# Mutations in a minibinder designed against a DUF1735 domain-containing protein

The target was a DUF1735 domain-containing protein from a Bacteroidales bacterium.

Target sequence: MKTIAKTRFIKILALLTGLFSLVSCQDDELCEESTANRLRMGFYTPVVTSGNPTPYTVDSLTVYGVGRPDSLIYDNRQNVRSIEVPLNPTTNRTGFVLIFPDNITDTLWVDYQTELNFISAECGFAMFYDIELVSHTNNRISFFQINQNLVTNSLEEHIKILLYPDPGP

Starting binder sequence: MEEYLKKALERMEDLPRDPDKAGQYTFFFKDKKGKIKNLVIVKKGDSLLYFFTDNPEEAEKKVEELREKLQ

The predicted pose of the binder on its target:
């Protein structure tokens, strides 16, 4: 019950200093996260366990955007289970180059529609992406599964990247 | 259906290709009703074969067959 009494009491005494400071800190952080909606992709092998592809950890991975080879998103990152990559909000497509062990390389393109969405009075708008087309080569990547085509501020996995089970020589 | 193939062929221009090897290129489309359509292209040089599929596991078997045909 004492929440109501505390609220009244705090309003009278803490109006002066404390409560106003605490309230203002949290809203700004939510807005910044909303504007950085990333495409989330996990690695799997097509070996099915319990009706689902088996999670796979890539020993090392380098990722960069097509046309931006000097701006690495992942730089020889070790033991990679999944990646998060930015989509270009000013275009309707973004490309990535994925470099797997032994320099086996695939190129991935994602085509989407952009939709500017109202989040809240504090955050304003954030860009959402509705994936329409995924195109890729097949040097290491066997297939894709789209789990969720709508890229928002949610932390869902959008795409499963299925890798060949036995990389050869 | 032909719209998907036309779009896929346009997008292949942005993918690296080796004309001396049979390459696979996979295209996942969301149709007007929100359903996913999967188009697989297998290409070597000027030769091109393709198929649509709703089943990724069946697709792997068919790709092996098409690679052998393009040998």
């Amino acid at each position: 019950m004492k929440t109501i009494a505390k609220t009244r009491f705090i309003k009278i005494l803490a109006l002066l200093t404390g409560l106003f400071s605490l309230v203002s800190c949290q809203d700004d952080e939510l807005c910044e996260e909303s504007t950085a909606n990333r495409l989330r992709m996990g690695f799997y092998t097509p070996v099915v366990t319990s009706g689902n592809p088996t999670p796979y950890t890539v020993d090392s991975l380098t990722v960069y955007g097509v046309g931006r080879p000097d701006s690495l998103i992942y730089d020889n990152r070790q033991n990679v289970r999944s990646i998060e990559v930015p989509l270009n909000p000013t275009t309707n497509r973004t490309g990535f180059v994925l470099i797997f062990p032994d320099n086996i390389t695939d190129t991935l393109w994602v085509d989407y529609q952009t939709e500017l969405n109202f989040i809240s009075a504090e955050c304003g708008f954030a860009m959402f992406y509705d994936i329409e087309l995924v195109s890729h080569t097949n040097n290491r990547i066997s297939f894709f599964q789209i789990n969720q085509n709508l890229v928002t501020n949610s932390l869902e996995e959008h795409i499963k990247i299925l890798l060949y089970p036995d990389p050869g020589p | 259906m032909e719209e998907y193939l036309k779009k896929a062929l346009e997008r292949m221009e942005d993918l690296p290709r080796d004309p001396d090897k049979a390459g696979q290129y996979t295209f996942f489309f969301k149709d007007k009703k929100g359903k996913i359509k999967n188009l697989v292209i297998v290409k070597k040089g000027d030769s091109l074969l393709y198929f649509f599929t709703d089943n990724p596991e069946e697709a792997e078997k068919k790709v092996e067959e098409l690679r052998e045909k393009l040998q």

All structures and all effects of sequence changes were inferred by computation, not measured.

## L15F

L15F, in the loop after the binder's first helix, weakened the modelled interaction and was dropped. Leucine had packed against target T107, S135, H136 and T137. The larger ring kept these contacts and reached W109, but binder R11 lost its packing against target R93 and L133, which may have outweighed the gain.

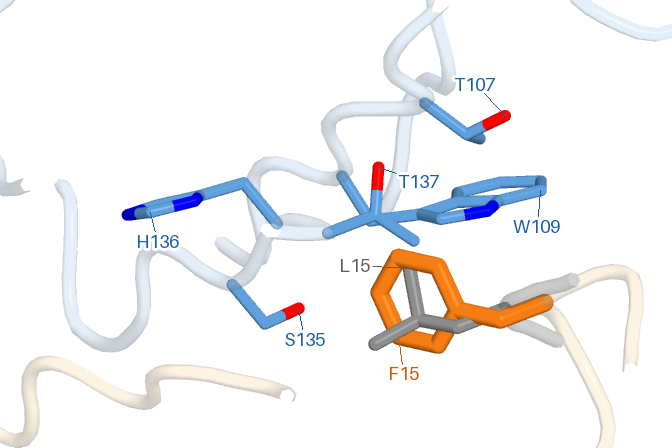
L15F beside target T107, W109 and S135 to T137, with the old side chain gray, the new one orange and target residues blue. Throughout, dashed lines are the polar contacts of just the one model drawn; the text goes by what most predictions agree on, which may be fewer bonds.

## P16S

Predicted affinity decreased sharply with P16S, in the same loop, and the starting design was retained. Proline had rested against target T107, whereas the serine variant could not be placed on the target with confidence. Proline restricts the backbone, so replacing it may have loosened the loop.

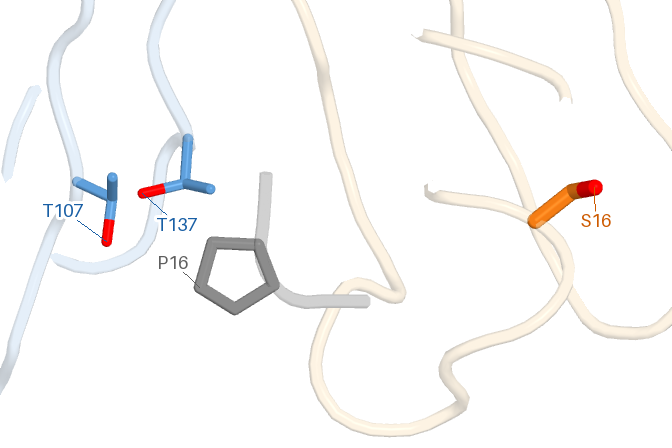
P16S near target T107 and T137, with the variant laid onto the earlier design's pose.

## F27K, K30Q and A59V

The modelled interface deteriorated when F27K and K30Q, in the binder's first strand, were combined with A59V in its second helix. K27 kept phenylalanine's contact with target L133 but not S135. Q30 lost lysine's salt bridge to target D130 and backbone pairing with E132, and V59 only grazed target F143, against which alanine had packed. The binder also shifted, giving up D14's contacts with target W109 and forming new polar contacts through K7 and R67. No single mutation could be blamed, and none was kept.

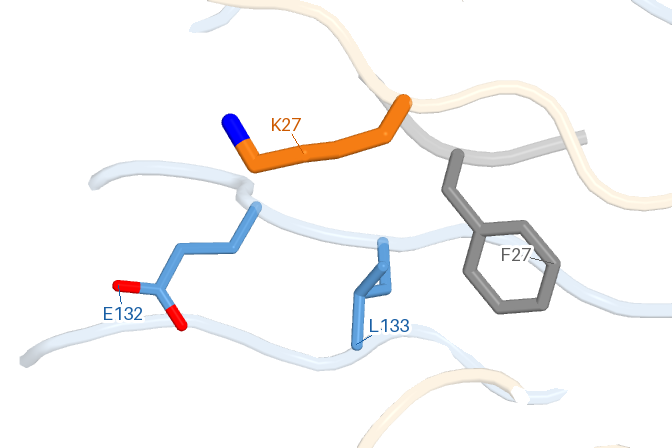
F27K near target E132 and L133, with the old binder laid onto the new pose.

## Q24S

Q24S, near the start of the binder's first strand, was predicted to strengthen binding and gave the best design so far. Glutamine had only packed against target N138. Serine kept that contact and added both backbone pairing and a further hydrogen bond with N138. In this background, the shorter side chain may have let the strand settle closer to the target loop.

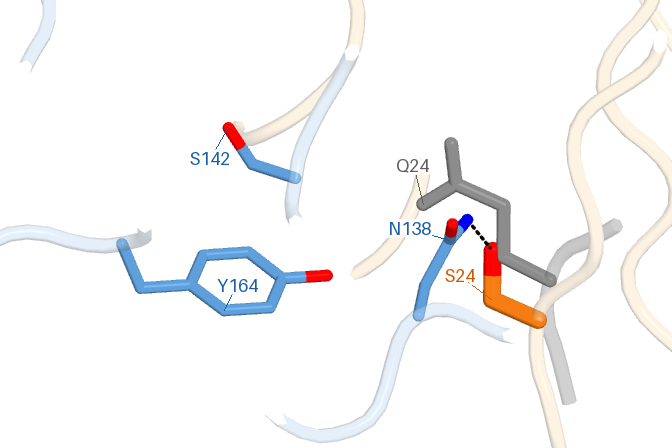
Q24S with target N138, S142 and Y164.

## P16I

Predicted affinity decreased with the loop mutation P16I, which was discarded. Isoleucine made no persistent contact in place of proline's packing on target T107. Since both a polar and a hydrophobic replacement had fared worse, proline's shape and rigidity seemed to matter more than its hydrophobicity.

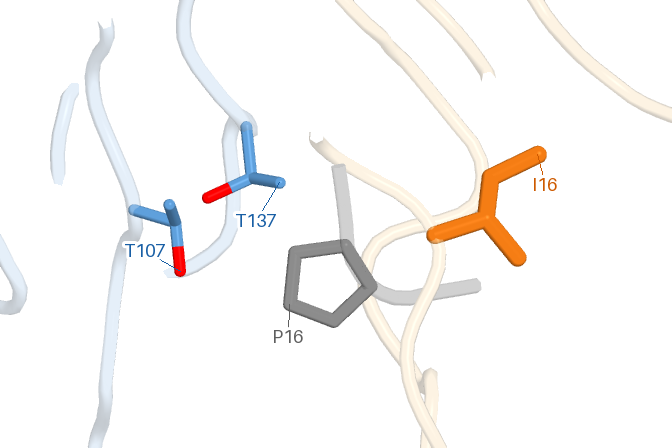
P16I near target T107 and T137.

## D14E

D14E, at the end of the binder's first helix, made the modelled interaction much weaker and was not kept. Aspartate had formed a salt bridge with target R93, along with packing and a backbone hydrogen bond to W109. Glutamate preserved only the salt bridge. Charge alone was apparently insufficient, and the extra methylene group probably spoiled the close fit against W109.

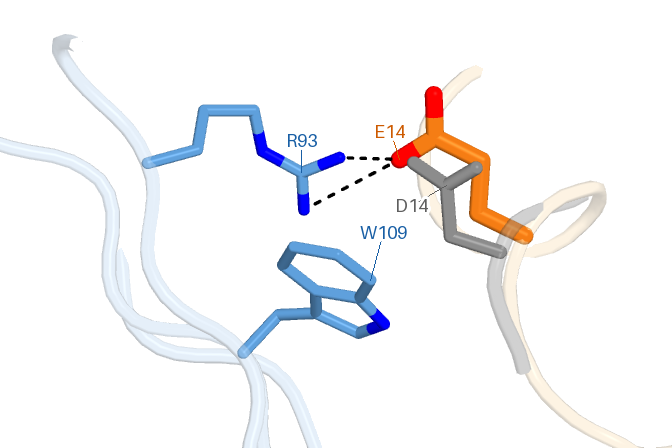
D14E with target R93 and W109.

## F28Y

The modelled interface improved with F28Y, in the binder's first strand, and this variant became the best design so far. Phenylalanine had paired through its backbone with target V134 and packed against V134 and I146. Tyrosine retained all of this, extended the packing to H136 and F144, and formed hydrogen bonds with H136 and the backbone of F144. The site appeared to suit an aromatic ring whose hydroxyl could reach polar partners beside the hydrophobic patch.

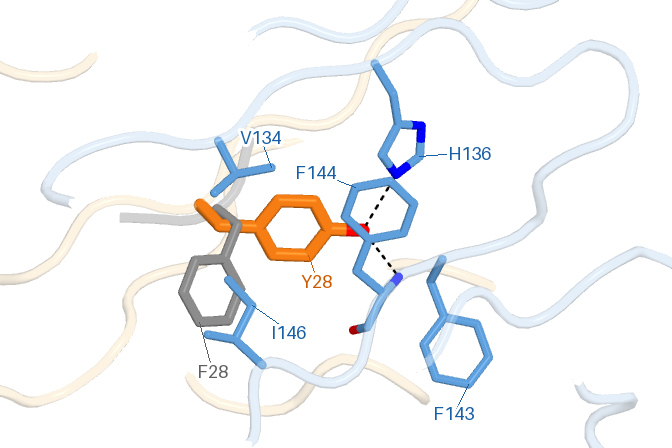
F28Y with target V134, H136, F143, F144 and I146.

## L15Y

The loop mutation L15Y left predicted affinity essentially unchanged, so leucine stayed. To leucine's packing on target T107, W109 and T137, tyrosine added contacts with S135 and H136, including hydrogen bonds to S135. However, binder D14 lost its hydrogen bond with target W109, and binder P16 lost contact with T107. These gains and losses may have cancelled.

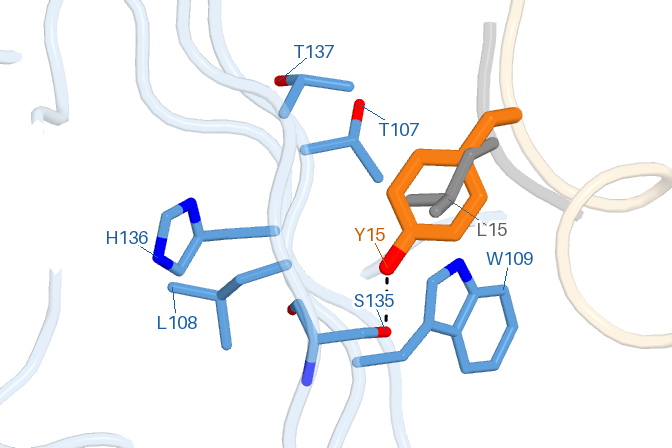
L15Y with target T107 to W109 and S135 to T137.

## S47T

S47T, in the binder's third strand, had no appreciable effect on the modelled interaction and was not carried forward. Neither residue made a lasting contact with the target, consistent with a conservative change outside the interface.

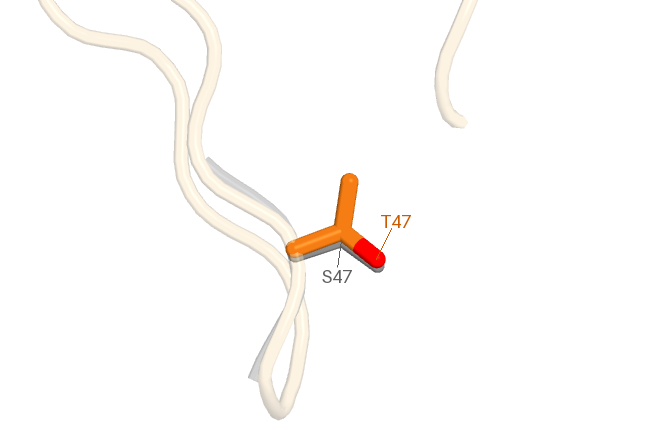
S47T, with no target residue close enough to be drawn.

## K30R

Predicted binding held about level with K30R, in the binder's first strand, and lysine was retained. Both residues formed a salt bridge with target D130 and backbone pairing with E132. Arginine added a hydrogen bond to the backbone of target I131 and packed on N149 instead of E132. Either long, positively charged side chain seemed adequate for this acidic part of the target.

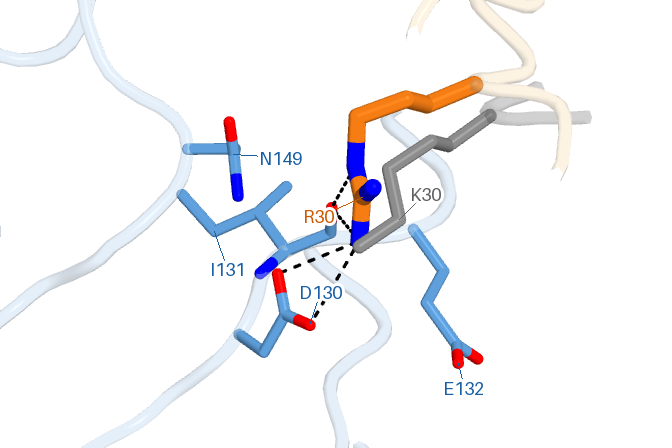
K30R with target D130, I131, E132 and N149.

## Y25D

Y25D, also in the first strand, was predicted to weaken binding greatly and was rejected. Tyrosine had packed against target T137, whereas aspartate only brushed H136 and T137. Packing was also lost between binder L15 and target W109, and between binder P56 and target F143. A short, negatively charged side chain was probably a poor cover for the threonine.

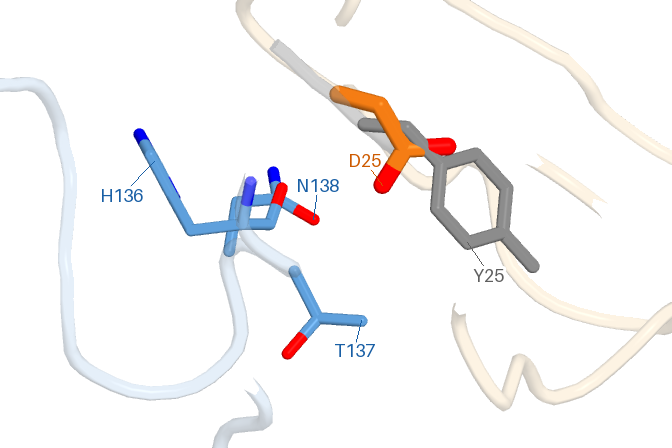
Y25D near target H136, T137 and N138.

## E60M

Predicted affinity increased with E60M, in the binder's second helix, making this variant the best design so far. Glutamate had lain against target S142 and F143 without forming a salt bridge. Methionine packed against target P46, S142 and Y164, and binder T26 gained a backbone hydrogen bond with target N138. A flexible, nonpolar side chain plausibly suited these proline and aromatic surfaces better than a carboxylate.

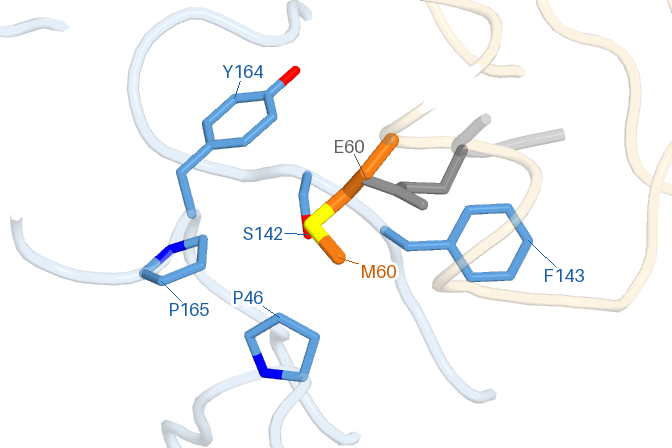
E60M with target P46, S142, F143, Y164 and P165.

## P16I in the E60M background

In this background, P16I caused the modelled interface to deteriorate severely, and proline was kept. Isoleucine again failed to replace the contact with target T107. Binder R11, D14 and K30 also lost contacts with target L133, W109 and N149, respectively, suggesting that the loop's conformation influenced the fit well beyond position 16.

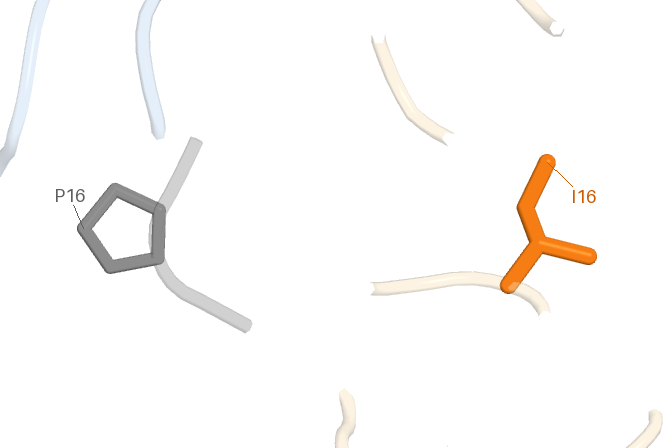
P16I, with the old binder laid onto the new pose and no target residue close enough to be drawn.

## R11T

The modelled interaction became far weaker with R11T, in the binder's first helix, and the mutation was dropped. Arginine had formed a salt bridge with target D111 and packed against R93, D111 and L133. Threonine made only glancing contact with R93, L133 and S135. Although it removed a positive charge from beside target R93, any relief was apparently outweighed by the loss of the salt bridge and of arginine's reach.

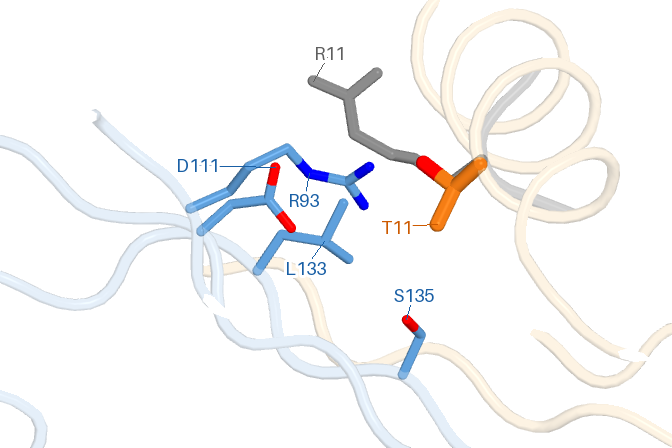
R11T with target R93, D111, L133 and S135.

## L15F, G23N and N38I

Together, L15F in the loop, G23N in the first strand and N38I in the second were predicted to strengthen binding, and all three entered the best design so far. F15 added target W109 and S135 to leucine's contacts with T107, H136 and T137. Position 23 had no stable target contact before or after, and I38 lost asparagine's packing on target F143. Elsewhere, binder F27, M60 and V63 gained contacts with target L133, F143 and N138, respectively. The benefit could not be assigned to one mutation, particularly as L15F alone had been unfavorable in the starting design.

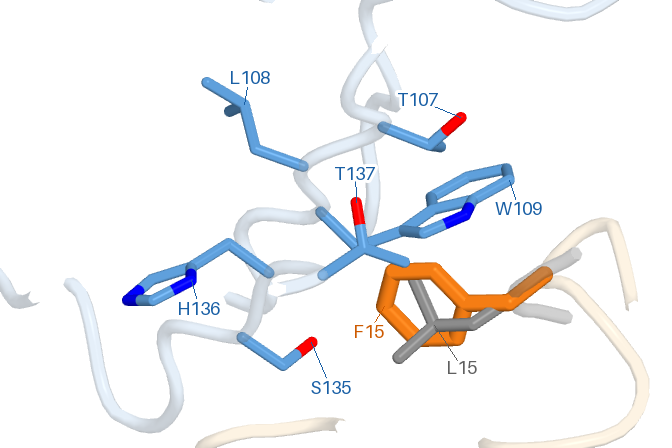
L15F with target T107 to W109 and S135 to T137.

## T26S, Y28F and V63T

Predicted affinity decreased when T26S and Y28F, in the first strand, were combined with V63T in the second helix, and none was retained. S26 preserved threonine's backbone pairing with target H136 and hydrogen bond to N138. F28 lost tyrosine's hydrogen bonds to target H136 and F144, and packed on F143 instead of I146. T63 scarcely reached target N138, against which valine had packed. The result agreed with the earlier benefit of the hydroxyl at position 28, although this variant did not isolate it.

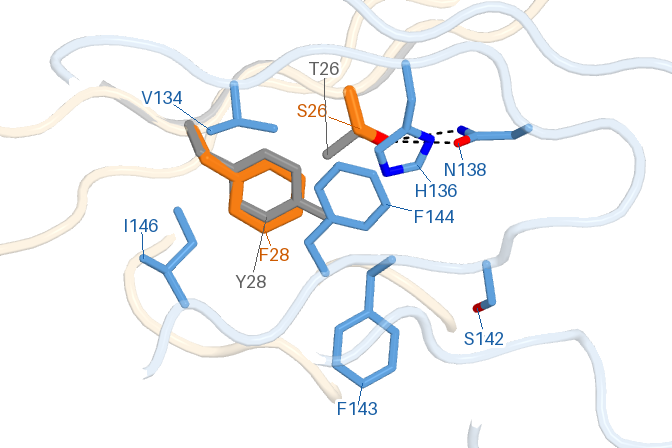
Y28F and T26S with target V134, H136, N138, S142 to F144 and I146.

## S24Q

Restoring glutamine to the first strand with S24Q scarcely altered the modelled interaction, and serine stayed. Glutamine lacked serine's additional hydrogen bond to target N138 but kept the packing and the backbone pairing, which it had not made in the starting design. Serine's earlier advantage may therefore have come from promoting a pairing that the later background supported with either residue.

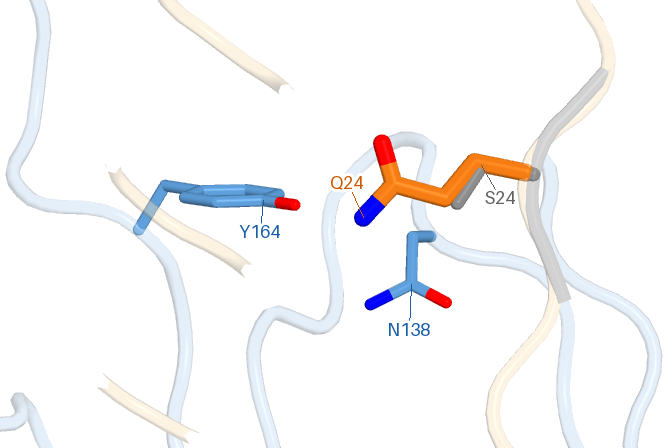
S24Q with target N138 and Y164.

## F15Y

F15Y, in the loop, was neutral for predicted affinity and was not adopted. Tyrosine packed against the same target residues as phenylalanine and added hydrogen bonds to S135 and H136. As with L15Y, binder D14 lost its hydrogen bond with target W109 and binder P16 lost contact with T107, again suggesting a trade-off within the loop.

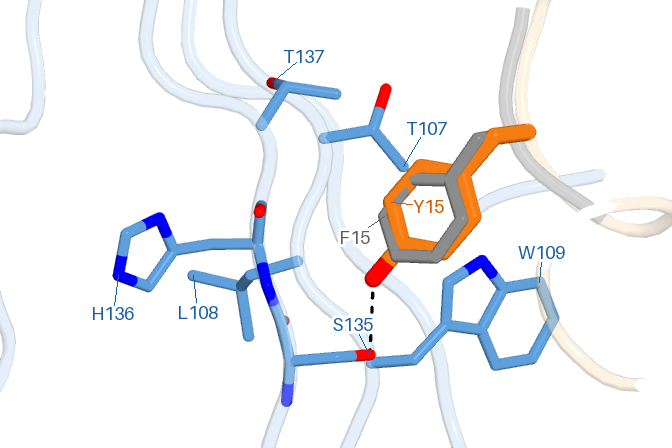
F15Y with target T107 to W109 and S135 to T137.

## Y25R

The modelled interface was about as good with Y25R, in the first strand, and tyrosine was retained. Arginine still packed against target T137, although backbone hydrogen bonds from binder positions 24 and 25 to target N138 were lost. Set against Y25D, this suggested that the position needed a side chain long enough to cover T137, or one without a negative charge, but not necessarily a ring.

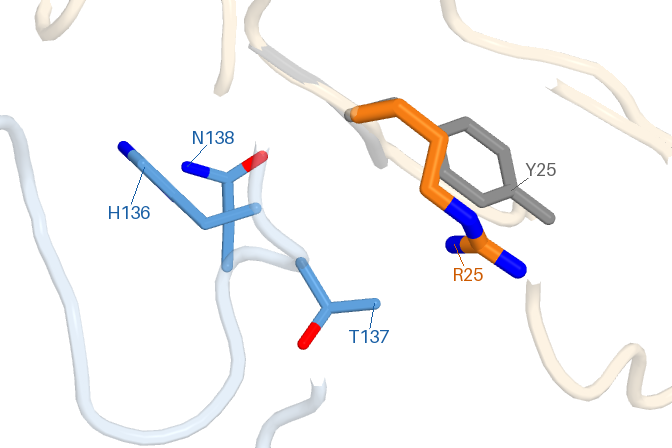
Y25R with target H136, T137 and N138.

## The final design and what the predictions favored

The best design overall carried L15F, G23N, Q24S, F28Y, N38I and E60M. Its modelled interaction was far stronger than that of the starting design, and its interface was predicted with confidence.

Final binder sequence: MEEYLKKALERMEDFPRDPDKANSYTFYFKDKKGKIKILVIVKKGDSLLYFFTDNPEEAMKKVEELREKLQ

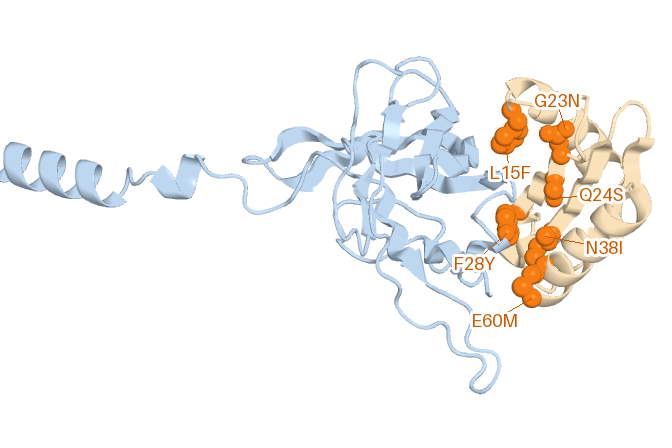
The final complex, with the target pale blue, the binder pale orange and side chains that differ from the start shown as orange spheres.

The predictions favored a binder strand, residues 24 to 30, paired through its backbone with the target from E132 to N138. Tyrosine was preferred at binder position 28, where it combined hydrophobic packing with hydrogen bonds to target H136 and F144. Position 25 accepted tyrosine or arginine over target T137, and position 30 accepted lysine or arginine opposite D130. Binder F27 and F29 covered target L133, while serine at position 24 helped in the starting design and mattered little later.

On one side of this strand, the models favored binder R11 against target D111, binder D14 against R93 and W109, and proline at position 16. Position 15 accommodated leucine or an aromatic ring, with a preference that depended on the other mutations present. On the other side, methionine was favored over glutamate at binder position 60, near target F143 and Y164.

The changes to avoid, according to the predictions, were shortening R11 to threonine, lengthening D14 to glutamate, replacing P16 and placing aspartate at position 25. Additional hydrogen bonds brought no predicted benefit when neighboring contacts were lost in exchange.